Shaping a nanobody against a CdiI immunity protein domain-containing protein

The target, a CdiI immunity protein domain-containing protein: MSQVQRREAVYDLIQLRCPLQEALARLSTFEWPSQEELATAFARDIGHALDEFWAGKISADDLCVWAEELQGREDIALNPEDRDFLADALFQLSTPEICGPADEVALALRVRLT

The starting nanobody: EVQLVESGGGLVKPGGSLRLSCAASGFTGEPEASAWFRQAPGKEREFVSAIFSDGRTIYADSVKGRFTISRDNAKNSLYLQMNSLRAEDTAVYYCAAILLLSDGGPVFYWGQGTLVTVSS

Computed backbone of the complex, before any changes:
């Protein structure tokens, strides 16, 4: 039961199925992160997060936190076929002080998705 | 070498309209995206709108419904139609082209900017 609920909460985060802070709050209710990979992030999940950012539904700070969470969680696997892109995208989004303003990084990443 | 030259900026009253143009030259291929950014005095440059090679458009929430991006490939030109202008739209507007180089990531090319002032 808790693993099914945990997997759904991880996908709520990956796919931004609900507000970021709500997804994080739900995830905080589970005991220590699983050593098992429960969910997989795909390149299209980056694209969706960028679309949410441009629509004004998440802030630049939210996008950074989102990327940090996906990068750091043990229960999230990166799709092997997209792993290099996903790792680079999450690094750039989570480190705007190194990689530049969120708007420019987002546009560059979106161009790479097409 | 890619060159981008903006024009059409000026002084306009609140509620007015302006159309910005960006003339492009030196392209060796079609850009993957073309975009408008703006920078108000003392602020960071911010995204306004983009149009992708497949025709999809995106807009910053602050301009959605008021601004329209368009492209004329025959003239190698990018446009921004700005309606219902507000004082907070005052900025230098920059045209950008984003190209994917053959063995690298995306590269931004920037114009020099055109000033838009919205004031009574």

The site was largely helical. Target W54, L107, A108 and V111 offered nonpolar surface, flanked by acidic D103 and E104 and basic R110 and R112. The starting nanobody covered it with its three CDR loops and framework residues F37, R45, F47 and W110. Numbering runs sequentially along each chain and follows no antibody scheme. However plausible, all structures and binding effects here were computed, not measured. Each candidate was built on, and compared with, the best design so far, called the incumbent.

The first candidate combined E32->M in CDR1 with F52->W/Y59->W in CDR2, and its predicted effect was strongly negative. Binder E32 had rested against target V111 and binder F52 against target L107 and R110, while binder Y59 only grazed target W54. The variant could not be placed reliably, so no single replacement could be blamed.

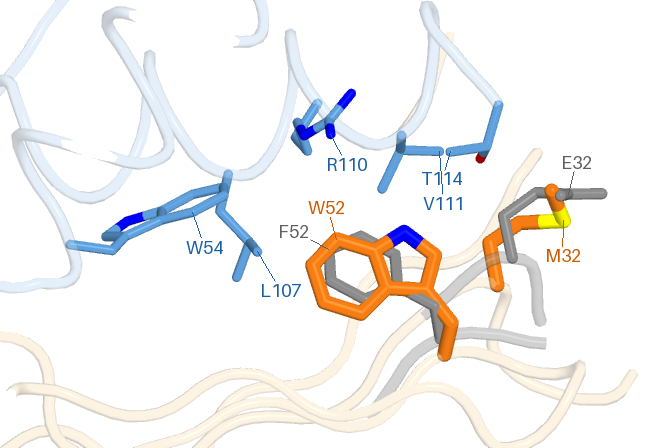
Binder F52->W and E32->M near target W54, L107, R110 and V111, with old side chains in gray, new ones in orange and target residues in blue. Each close-up shows one of several predicted models, with close polar atoms joined by dashes; a bond that most other predictions lack is treated as absent in the text.

The replacement I98->V in CDR3 had an essentially neutral predicted effect. Valine is one carbon smaller than isoleucine, yet it still reached target L107 and V111, suggesting that the extra carbon added little here. The starting design remained the incumbent.

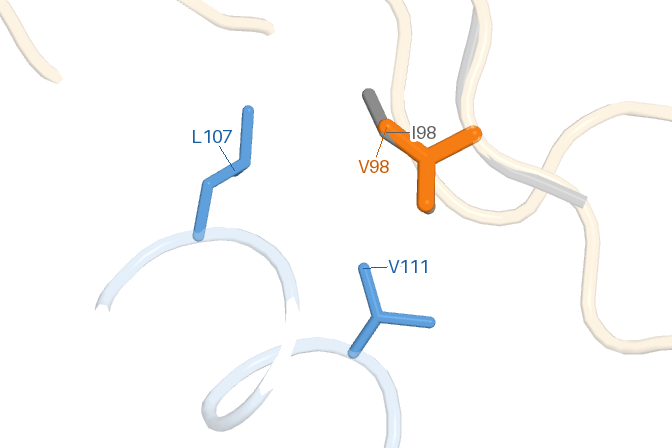
Binder I98->V beside target L107 and V111.

In CDR2, I58->P gave a predicted loss. Proline lay against target W54 as isoleucine had, and binder R56 gained packing against target R110, so the contacts did not explain the result. Proline restricts the backbone and lacks an amide hydrogen, which may have suited this segment poorly.

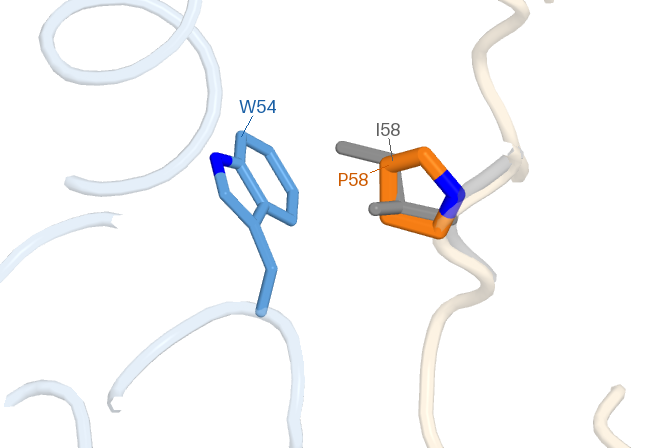
Binder I58->P beside target W54, with the old binder laid onto the new pose.

A35->L/F52->M/I58->N brought a large predicted loss. Binder A35, in CDR1, had been at the fringe of target L107, while binder F52 covered target L107 and R110 and binder I58 met target W54. No dependable complex emerged. Crowding, removal of an aromatic ring and a polar group beside tryptophan were all possible causes.

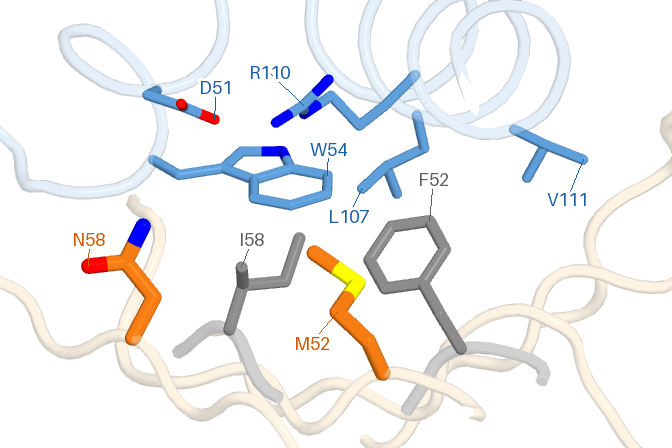
Binder F52->M and I58->N near target W54, L107, R110 and V111.

For A33->V/F52->D/P106->V, one replacement in each CDR, the predicted effect was strongly negative. Binder A33 had skimmed target V111, and binder P106 had leaned on target A108 and R112. The new arrangement was too uncertain to read. Putting a carboxylate where binder F52 had met target L107 could be costly, although that change was not tested alone.

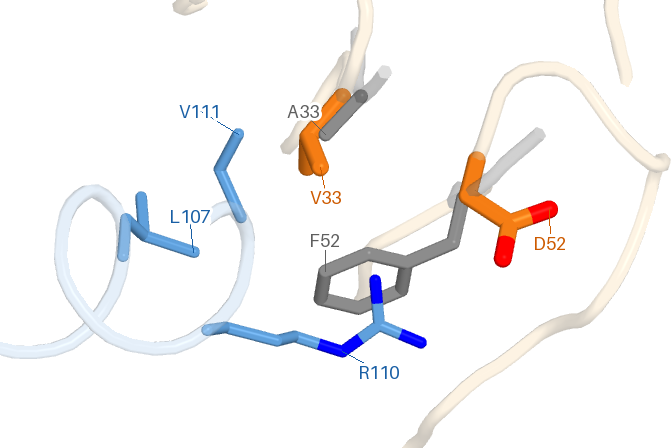
Binder F52->D and A33->V near target L107, R110 and V111.

R56->V in CDR2 produced a predicted gain. The binder's arginine had sat close to target R110, bringing positive charges together. Valine made only glancing contact there, so the benefit probably came from relief of repulsion. Although binder F108 lost its contact with target A108, this candidate became the incumbent and V56 was carried forward.

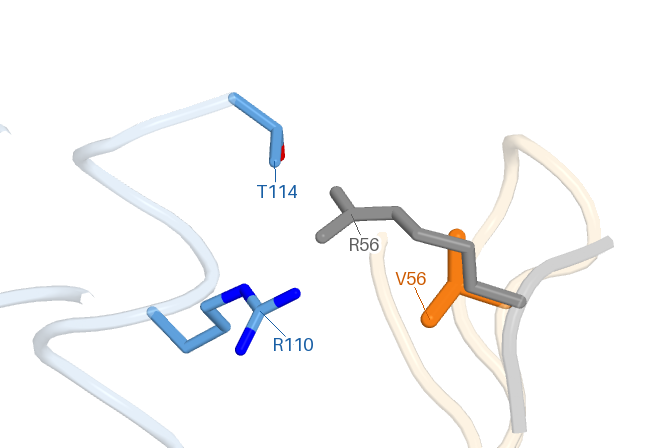
Binder R56->V beside target R110 and T114.

A large predicted loss followed from E32->W/A50->W/P106->G. In the incumbent, binder E32 met target V111, binder A50 in CDR2 just brushed target L107, and binder P106 met target A108 and R112. The variant had no trustworthy placement. The tryptophans may have crowded the interface, or glycine may have loosened CDR3.

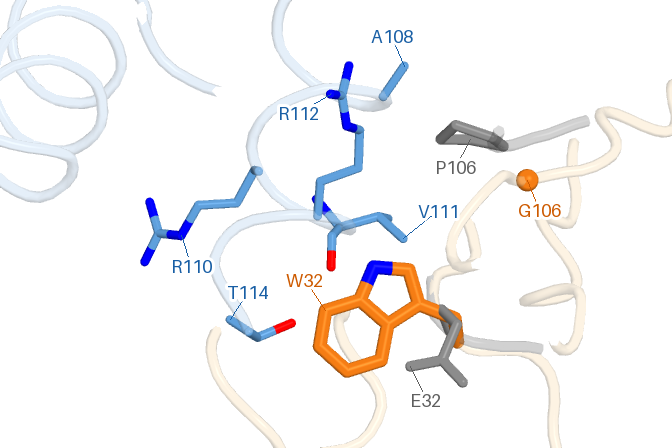
Binder E32->W and P106->G near target A108, V111 and R112, with the variant laid onto the earlier design's pose.

The candidate A35->M/P106->I/F108->Y had a negative predicted effect. Binder M35 hardly engaged target L107, much like the alanine before it. In CDR3, I106 added target V111 to proline's contacts, while Y108 gave up target L107 and formed a hydrogen bond to the backbone of target E104. Binder I98 also picked up target L107. These contacts did not account for the loss, a reminder that added contacts need not improve a design.

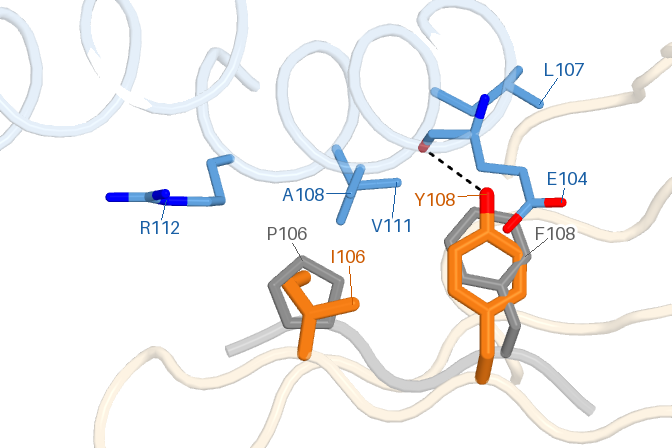
Binder P106->I and F108->Y near target E104, L107, A108, V111 and R112.

With E32->D in CDR1, the predicted effect was positive. Aspartate kept both the negative charge and the contact with target V111, leaving no obvious explanation. A shorter side chain has less freedom to lose on binding, which may have helped. The new incumbent carried D32 and V56.

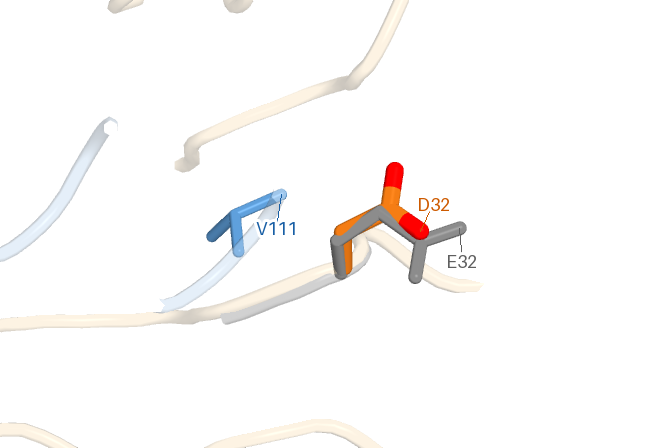
Binder E32->D beside target V111.

Within CDR3, I98->V/G105->A/F108->Y yielded a predicted gain. Binder V98 lay against target L107 and A108, whereas the incumbent's isoleucine had met target V111. Binder position 105 made no lasting contact before or after. Binder Y108 stayed against target E104, added a hydrogen bond to its backbone, and exchanged target L107 for A108.

The changes spread beyond the loop. Binder A35 settled against target L107, the packing of binder F37 and the salt bridge of binder R45 moved from target E104 to D103, and binder F47 lost its backbone hydrogen bond to target D103. This candidate alone could not apportion the credit, and all three replacements entered the incumbent.

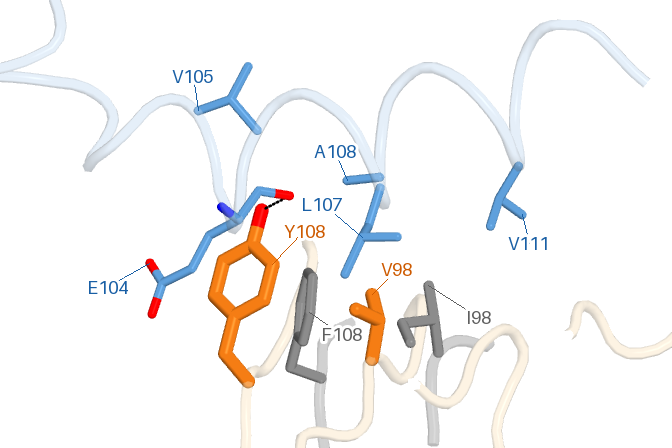
Binder F108->Y and I98->V near target E104, L107, A108 and V111.

I58->D in CDR2 led to a predicted loss. Aspartate still touched target W54 and formed a salt bridge with target R110, but it also approached the like charge of target D51. Binder A33 gained contact with target L107 as binder F37 and F52 lost it, and a backbone hydrogen bond between binder D61 and target A55 disappeared. The salt bridge apparently could not repay the repulsion and disturbed packing.

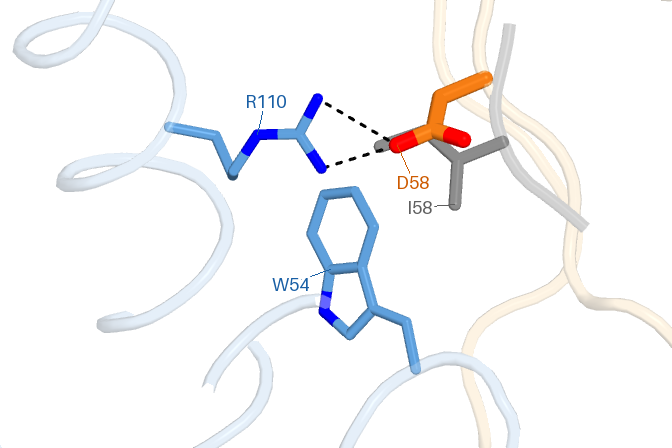
Binder I58->D beside target W54 and R110.

The predicted effect of F52->Y/I58->T/L100->I was strongly negative. Binder Y52 kept target L107, R110 and V111 and added W54, while binder I100 in CDR3 kept target V111 and added A108. However, the smaller, more polar binder T58 scarcely reached target W54. Binder F37 also parted from target L107, binder V98 from target A108, and binder D61 lost its hydrogen bond to target A55. Those losses may have outweighed the additions, though no replacement was isolated.

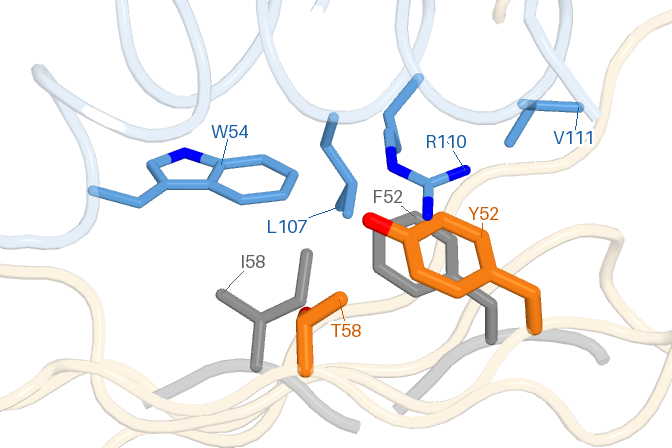
Binder F52->Y and I58->T near target W54, L107, R110 and V111.

The reversal Y108->F in CDR3 caused a large predicted loss. Phenylalanine contacted target E104, L107 and A108, but without the hydroxyl it could not hydrogen bond to the target E104 backbone. Binder A35 and V98 lost packing against target L107 and A108 respectively, and the bond from binder D61 to target A55 went too, although binder R45 regained its salt bridge with target E104. This single replacement showed that tyrosine mattered in the incumbent, plausibly because its hydrogen bond set the nanobody's position.

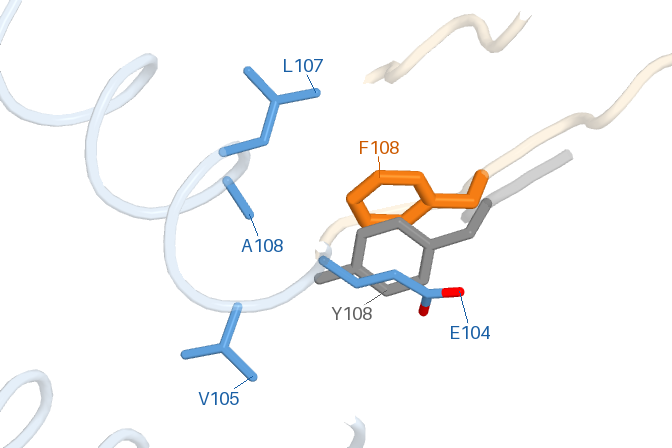
Binder Y108->F beside target E104, V105, L107 and A108.

For I58->L in CDR2, the predicted effect was negative. Leucine preserved the contact with target W54, but binder F37 came away from target L107. Since leucine and isoleucine share size and nonpolar character, the position seemed sensitive to shape, consistent with the losses for proline and aspartate.

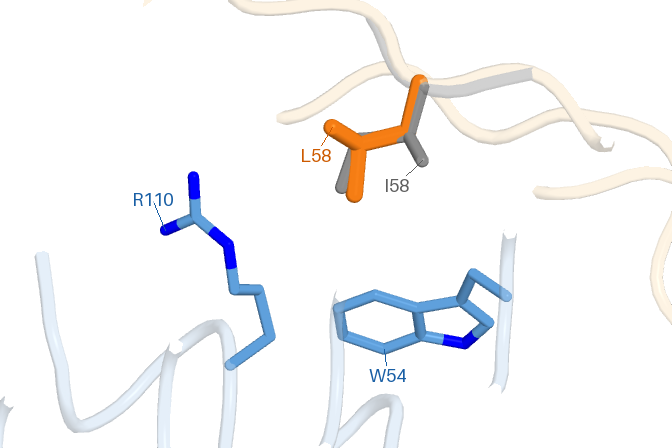
Binder I58->L beside target W54 and R110.

A50->L, also in CDR2, resulted in a large predicted loss. Leucine pressed against target L107, which alanine had only brushed. Binder F37 and F52 both lost that same partner, and F52 picked up target T114. The larger side chain appeared to win its contact by displacing its aromatic neighbours.

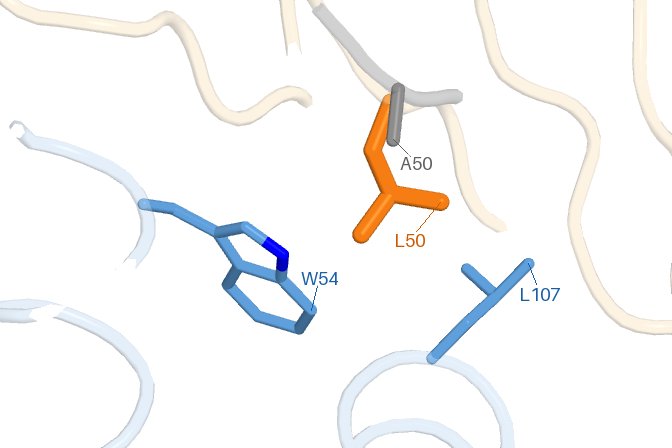
Binder A50->L beside target W54 and L107.

With A33->M/I58->W/Y59->W, the predicted effect was strongly negative. Binder I58 had rested on target W54, while binder A33 and Y59 had been marginal neighbours of target V111 and W54 respectively. All three side chains grew, so crowding was plausible, but there was no reliable complex in which to check it.

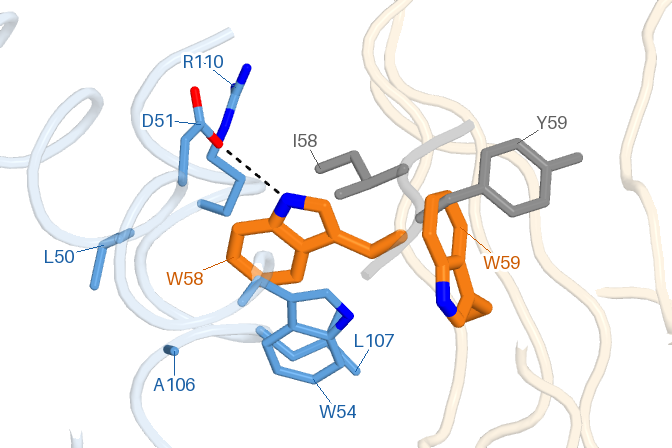
Binder I58->W and Y59->W near target D51, W54, L107 and R110.

The best design overall carried E32->D/R56->V/I98->V/G105->A/F108->Y. It showed a large predicted gain over the start, and its interface was modelled with confidence.

Its sequence: EVQLVESGGGLVKPGGSLRLSCAASGFTGEPDASAWFRQAPGKEREFVSAIFSDGVTIYADSVKGRFTISRDNAKNSLYLQMNSLRAEDTAVYYCAAVLLLSDGAPVYYWGQGTLVTVSS

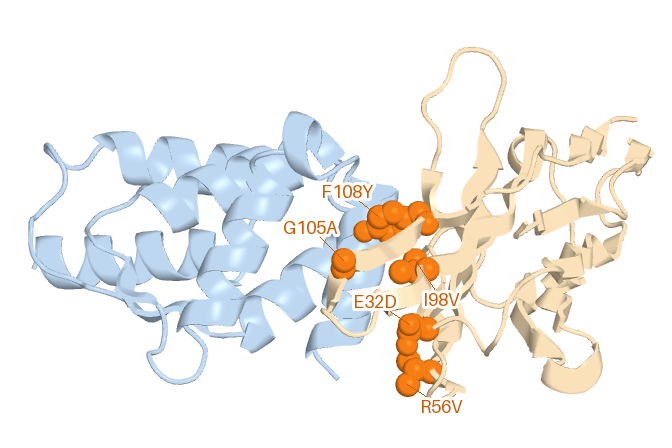
The whole final complex, with the target in pale blue, the binder in pale orange and side chains that differ from the start as orange spheres.

Taken together, the predictions favored closely fitted nonpolar cover for this target. Binder F47 and I58 covered target W54, binder A35, F37, F52 and V98 surrounded target L107, and binder L100 and P106 met target V111 and A108 respectively. Among the polar contacts, tyrosine at binder 108, bonded to the target E104 backbone, had the clearest support. It was accompanied by links from binder W110 to target E104, binder R45 to target D103, and binder D61 to target A55. Aspartate was preferred to glutamate at binder 32, and neutral valine to arginine at binder 56, beside target R110.

The predictions disfavored added bulk at binder 50, removal of the hydroxyl at binder 108, and every tested alternative to isoleucine at binder 58. Keeping binder F52 also looked prudent, although it was only ever replaced alongside other residues. New contacts were best avoided when they cost the existing aromatic packing around target L107.